Scientist: The target is the toxin HicA from Chloroflexota, with this sequence: MSAKLPVLKPREVISALGKAGFSIKRQTGSHAVLYKPDIPRPVTVPVHTGDIPLGTLRAIIRQTNLTIDEFISLL

The starting minibinder is: SREEVKREIRRIIEEGRGKSFKELYYEFKRFLFENGYKTYEDRVEAYSDFFDAYLEEYVDSEEEKKRLIELFYELLVEDLDEDEERRRREQ

Predicted structure:
């Protein structure tokens, strides 16, 4: 079975994505838009909420093309 | 252009009273396709700006905001999946 995703806050998600090579390109009122310099893979992360709903987290990971296991390894 | 996108976001939001978020999202998506935003990568920042504008204009409660975030991210995945399928078929 695939690894189970923990409940995360936006800062934790952004930190993990930073380890994968994403950096913040722009931050708006409700989103950080992250970008990976060598391959354009824009990823949006909500930034004003508490815990990120697990369905939303799965959607964020989908945007990265990381596997769930790869993402968890960066936490 | 970026200014054209910002202008269209304002138009859609202001003229969209009585329509659902999903209806307005698809209207904006159509605009992006018609104006040369052909890949998910081209569109995603515009979608984020659109979502911010919708929240600011129409949404006052944290509960509704959480619901719309979930819906918005479902729509983003839909767009990404369609775009990847299109790229495979065009190979």
């Amino acid at each position: 079975m695939s690894a189970k995703l923990p409940v995360l806050k936006p800062r934790e998600v952004i930190s993990a994505l930073g380890k994968a090579g994403f950096s913040i390109k722009r931050q708006t009122g409700s989103h950080a838009v992250l970008y990976k310099p060598d391959i354009p893979r824009p990823v949006t992360v909500p930034v004003h909420t508490g815990d990120i709903p697990l369905g939303t987290l799965r959607a964020i990971i989908r945007q990265t093309n990381l596997t769930i296991d790869e993402f968890i390894s960066l936490l | 252009s970026r200014e054209e996108v910002k202008r269209e976001i304002r138009r859609i939001i202001e003229e969209g009273r009585g329509k659902s978020f999903k209806e307005l999202y698809y209207e904006f998506k159509r605009f992006l396709f018609e104006n040369g935003y052909k890949t998910y990568e081209d569109r995603v920042e515009a979608y984020s700006d659109f979502f911010d504008a919708y929240l600011e204009e129409y949404v006052d409660s944290e509960e509704e905001k959480k619901r719309l975030i979930e819906l918005f991210y479902e729509l983003l995945v839909e767009d990404l999946d369609e775009d990847e399928e299109r790229r495979r078929r065009e190979q």

Colleague: All structures and binding outcomes here come from predicted complexes, not from measurements.

Scientist: What does D49T/I69V/L80A do to the binder?

Colleague: Computed binding goes down. The changes remove a charge from helix 3 and shorten two hydrophobic side chains in helix 4. Neither design can be placed reliably on HicA, so contacts offer no explanation. The starting design remains the incumbent, the best so far and the one each new mutant is built on.

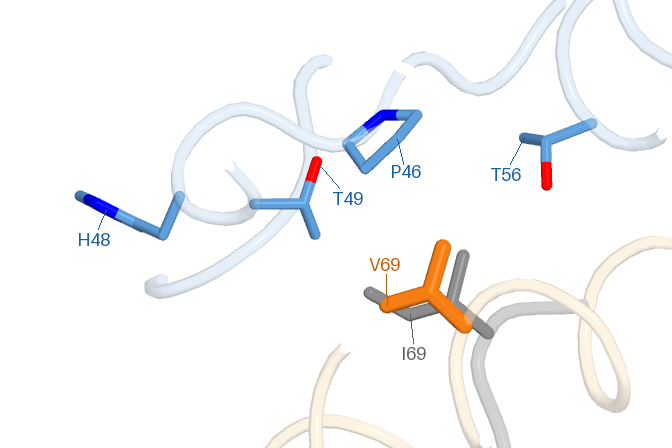
The binder's I69V change is shown with the old side chain in gray, the new one in orange, and target residues Pro46, His48, Thr49 and Thr56 in blue. Here and below, any dashes link polar atoms that lie close in one sampled model; the description keeps to bonds found in a majority of the models.

Scientist: And R2Q, in the loop at the N-terminus?

Colleague: It is predicted to be neutral. With or without this positive charge, the binder's placement is uncertain, and the change is not kept.

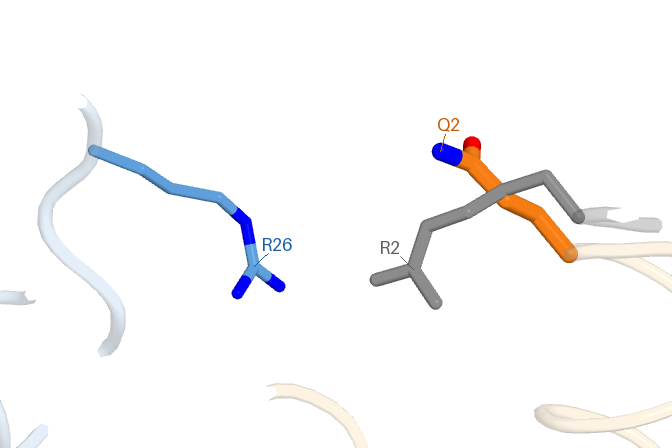
R2Q is shown with the target's Arg26.

Scientist: What about E84R, a charge reversal in helix 4?

Colleague: Computed binding goes up sharply, and this becomes the incumbent. The binder now has a well-defined placement, in which its Arg84 hydrogen-bonds to the backbone of the target's Arg62. Yet it also sits near the positive charges of target Arg41 and Arg62, which should repel it, so the contacts explain the gain only partly.

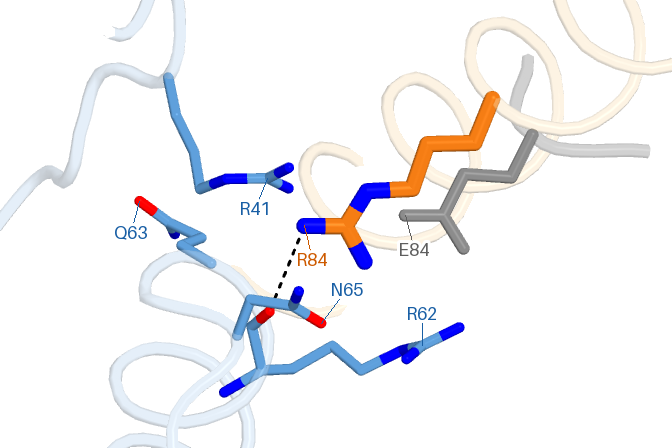
E84R is shown with target Arg41, Arg62, Gln63 and Asn65.

Scientist: How does D49K/E56P/E70F compare with that?

Colleague: It is predicted to be severely damaging, and the complex is no longer well defined. In the incumbent's helix 3, Asp49 forms a salt bridge with target Arg26, while Glu56 has no consistent partner. Glu70, in helix 4, rests against target Pro53. Lysine could repel the arginine and proline could distort the helix, but the effects cannot be separated here.

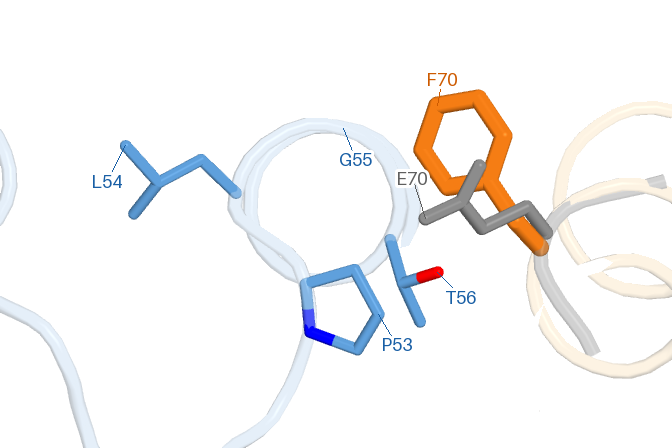
E70F is shown with target Pro53, Leu54, Gly55 and Thr56, with the mutant superimposed on the earlier design's pose.

Scientist: What happens with E45P/E70T/V77I?

Colleague: Computed binding goes down steeply, leaving no reliable placement. The incumbent's Glu45, in helix 3, pairs with target Lys25 and Arg26 and lies against target Val33. Proline removes that charge and may bend the helix. The helix 4 changes could also matter, since binder Glu70 meets target Pro53 and binder Val77 meets target Ala59 and Arg62.

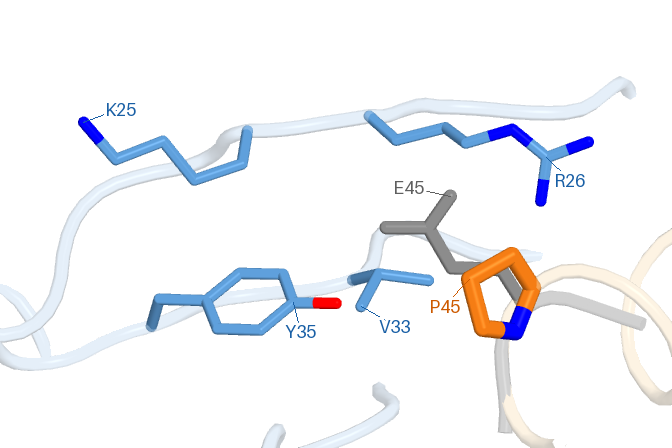
E45P is shown with target Lys25, Arg26, Val33 and Tyr35.

Scientist: And R84W?

Colleague: That is predicted to be strongly deleterious, so the binder keeps Arg84. Tryptophan is bulky and rigid, and may be unable to reproduce arginine's hydrogen bond to the backbone of target Arg62. The mutant's placement is too uncertain to confirm this.

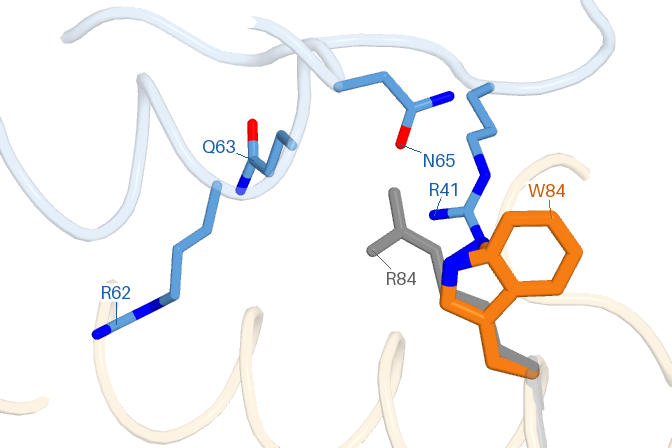
R84W is shown with target Arg41, Arg62, Gln63 and Asn65.

Scientist: How about S48I/K66R/Y73Q?

Colleague: This mutant is predicted to be beneficial and becomes the incumbent, carrying Arg84 along. In helix 3, Ser48 only grazes the target, whereas Ile48 settles against target Thr28 and Thr44, whose methyl groups suit a hydrophobic neighbor. In helix 4, neither Lys66 nor Arg66 makes a consistent contact. Binder Tyr73 hydrogen-bonds to target His31 and Thr44 and spreads over a patch including Pro46, Thr56, Ala59 and Ile60. The smaller Gln73 gives up much of that, but keeps hydrogen bonds to the side chain and backbone of Thr44 and still touches Thr56.

Elsewhere, binder Tyr40 shifts from target Pro42 to Arg41, and binder Arg84 gains a hydrogen bond to target Asn65. Better filling by Ile48 is a plausible contributor, though no change is tested alone.

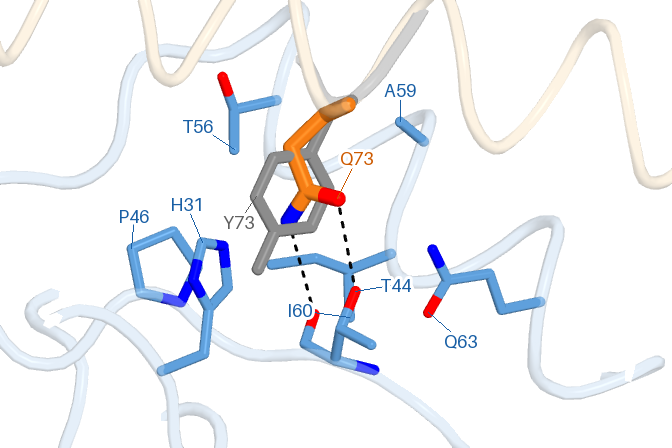
Y73Q is shown with target His31, Thr44, Pro46, Thr56, Ala59, Ile60 and Gln63.

Scientist: What does D49K do by itself?

Colleague: Computed binding goes down a long way. The salt bridge from binder Asp49 to target Arg26 gives way to a glancing contact between like charges. New contacts elsewhere do not compensate, which suggests that this bridge matters.

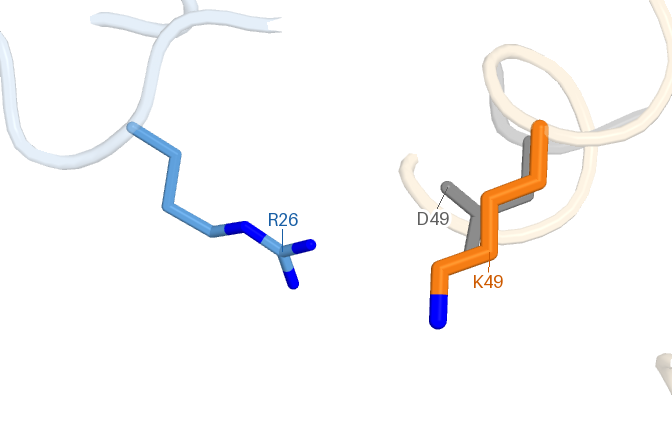
D49K is shown with target Arg26.

Scientist: And E41S, also in helix 3?

Colleague: It is predicted to be deleterious. Binder Glu41 lies against target Pro40, while serine hydrogen-bonds to that proline's backbone. The longer side chain, or its negative charge on an arginine-rich surface, may be worth more than the new bond.

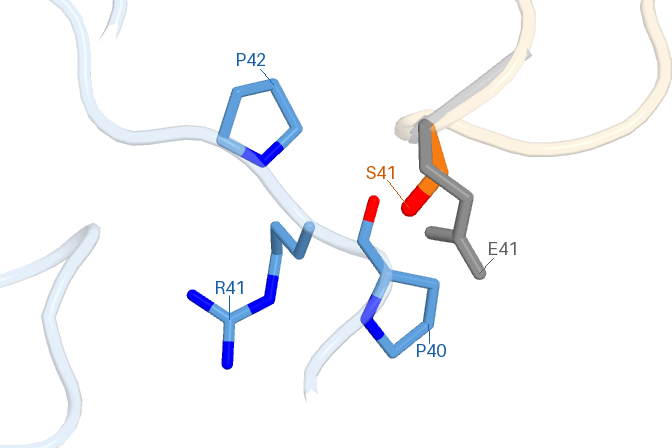
E41S is shown with target Pro40, Arg41 and Pro42.

Scientist: What about D49E?

Colleague: Computed binding goes down. The charge is unchanged, but glutamate fails to maintain the salt bridge to target Arg26. Its extra methylene probably puts the carboxylate in the wrong place, so reach seems to count as well as charge.

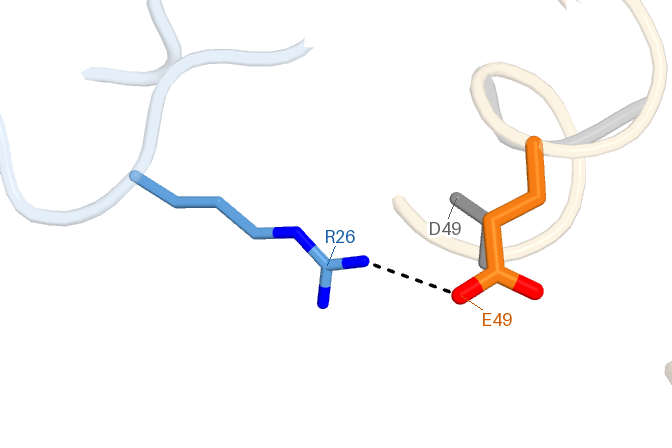
D49E is shown with target Arg26.

Scientist: How does V77I fare alone?

Colleague: The change is predicted to be damaging. From helix 4, both valine and isoleucine nestle against target Ala59 and Arg62. The larger residue may crowd the site, but the contacts show no clear cause.

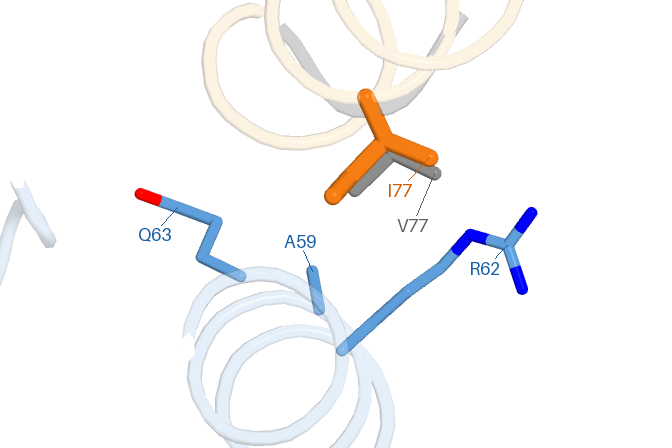
V77I is shown with target Ala59, Arg62 and Gln63.

Scientist: And Y40F/D49M/Q73I?

Colleague: Computed binding goes down heavily, and the binder has no dependable position. Each change removes a polar group: the hydroxyl of Tyr40 beside target Arg41, the carboxylate that pairs with target Arg26, and the amide that bonds to target Thr44. Hydrophobic replacements cannot supply that salt bridge or those hydrogen bonds, although each one's share of the loss is unknown.

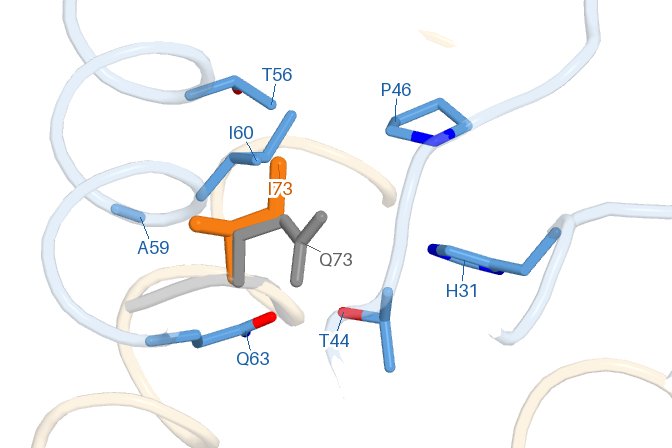
Q73I is shown with target residues including His31, Thr44 and Thr56, with the mutant superimposed on the earlier design's pose.

Scientist: What does V44I do in helix 3?

Colleague: It is predicted to be highly deleterious. Either side chain touches target Pro42, but other contacts rearrange. Binder Ile48 loses target Thr28 and binder Arg84 loses its bond to target Asn65, while binder Tyr40 and Asp52 gain contacts. The added bulk may nudge the whole binder out of its best fit.

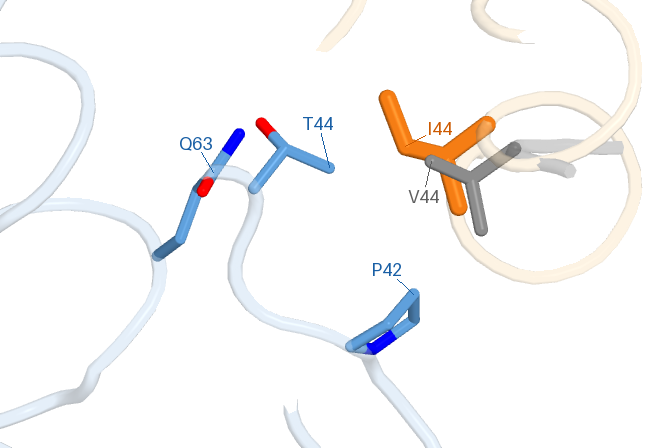
V44I is shown with target Pro42, Thr44 and Gln63.

Scientist: How about E45D/D49E/I69V?

Colleague: Here computed binding goes down. Binder Asp45 keeps the salt bridge to target Arg26 but lacks glutamate's hydrogen bond to target Tyr35. Binder Glu49 again loses its bridge, while Val69, like Ile69, contacts target Pro46. Since D49E is unfavorable alone, the other two changes cannot be judged from this mutant.

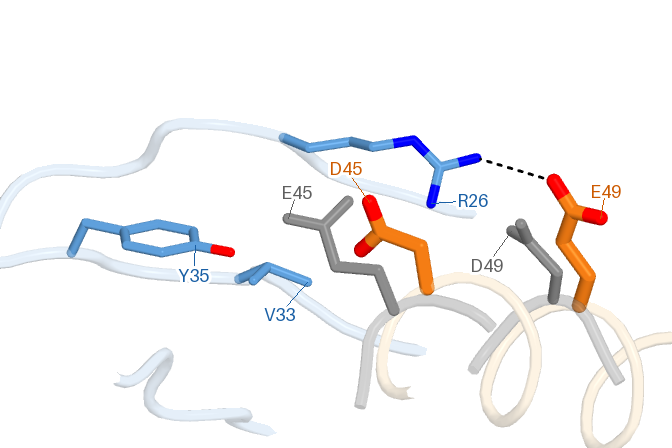
E45D and D49E are shown with target Arg26, Val33 and Tyr35.

Scientist: And Y40M?

Colleague: That is predicted to be very damaging. Tyr40, in the binder's helix 3, leans on target Arg41, whereas methionine finds no lasting partner. A flat aromatic ring probably offers arginine a better surface than a flexible chain does.

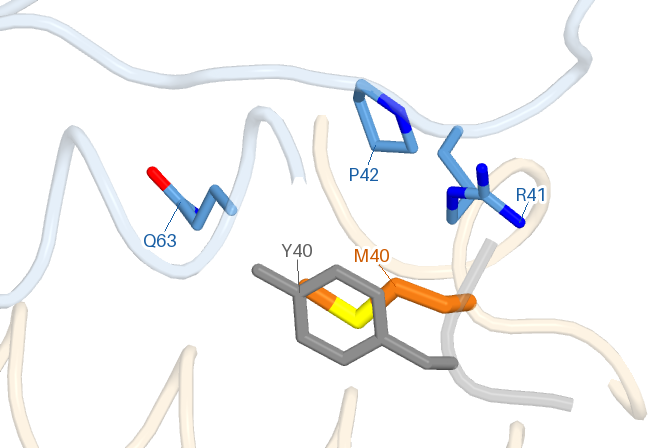
Y40M is shown with target Arg41, Pro42 and Gln63.

Scientist: What comes of Y40T/E41V/Q73L?

Colleague: Computed binding goes down greatly, and the arrangement of the complex becomes uncertain. The binder loses the ring against target Arg41, the glutamate against target Pro40 and the amide bonded to target Thr44. Threonine and valine also favor helices less. Any of these could contribute.

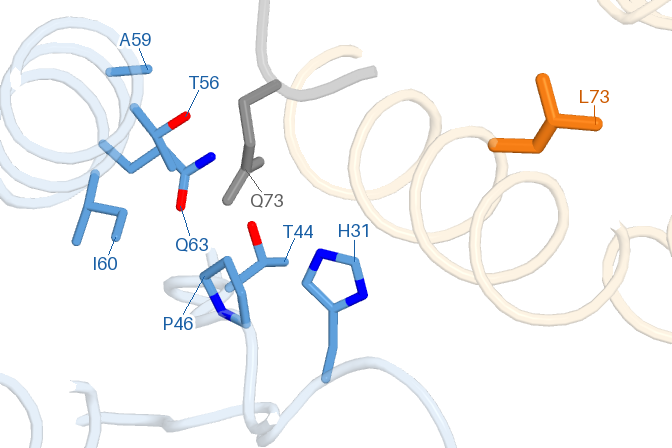
Q73L is shown with target residues including His31, Thr44 and Thr56, with the mutant superimposed on the earlier design's pose.

Scientist: What about R84E?

Colleague: It is predicted to be strongly advantageous and becomes the incumbent. Binder Arg84 bonds to target Asn65 but faces the like charges of target Arg41 and Arg62. Glu84 forms salt bridges with both, and binder Leu80 gains contact with that same Arg62. Turning repulsion into attraction is the likely benefit.

This restores the starting residue, whose earlier replacement greatly improves computed binding. The two backgrounds differ only by S48I/K66R/Y73Q, so those changes may settle the binder where glutamate can reach its partners.

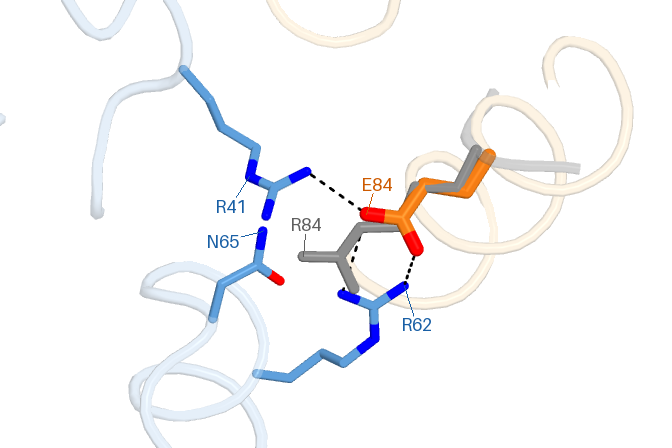
R84E is shown with target Arg41, Arg62 and Asn65.

Scientist: Which design is best overall?

Colleague: The starting design plus S48I/K66R/Y73Q, which has a reliably modelled interface and far better computed binding than the start: SREEVKREIRRIIEEGRGKSFKELYYEFKRFLFENGYKTYEDRVEAYIDFFDAYLEEYVDSEEEKRRLIELFQELLVEDLDEDEERRRREQ

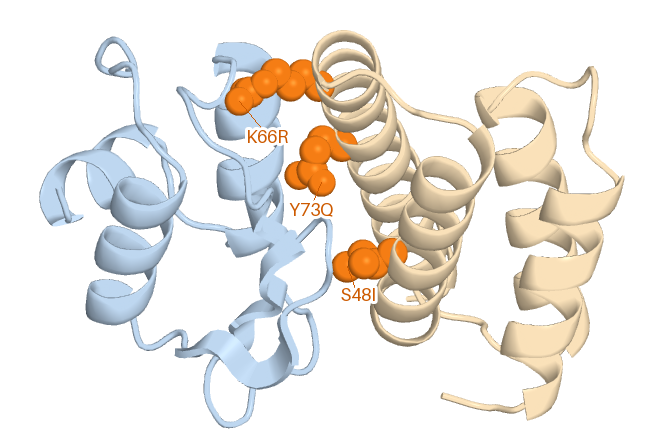
The whole final complex is shown with the target in pale blue, the binder in pale orange, and side chains that differ from the start as orange spheres.

Scientist: So what does this target want from a binder?

Colleague: The predictions favor well-placed acids facing its arginines. On binder helix 3, Glu45 and Asp49 pair with target Arg26, with the shorter acid preferred at 49. On helix 4, Asp81 pairs with target Arg62, and Glu84 with target Arg41 and Arg62, though glutamate is favored there only alongside Ile48, Arg66 and Gln73.

They also favor closely fitted side chains: aromatic Tyr40 against target Arg41, Glu41 against target Pro40, small Val44 against target Pro42, and small Val77 against target Ala59 and Arg62. Hydrophobic Ile48 covers target Thr28 and Thr44. In the final model, polar Gln73 hydrogen-bonds to target His31 and Thr44, and Arg66 reaches target His48 and Thr49, but these three binder residues are supported only as a set.

The predictions argue against lysine or glutamate at binder position 49, serine at 41, isoleucine at 44 or 77, tryptophan at 84, and losing the ring at 40. Prolines in helix 3 and aliphatic residues at 73 also look unfavorable, although they appear only together with other changes.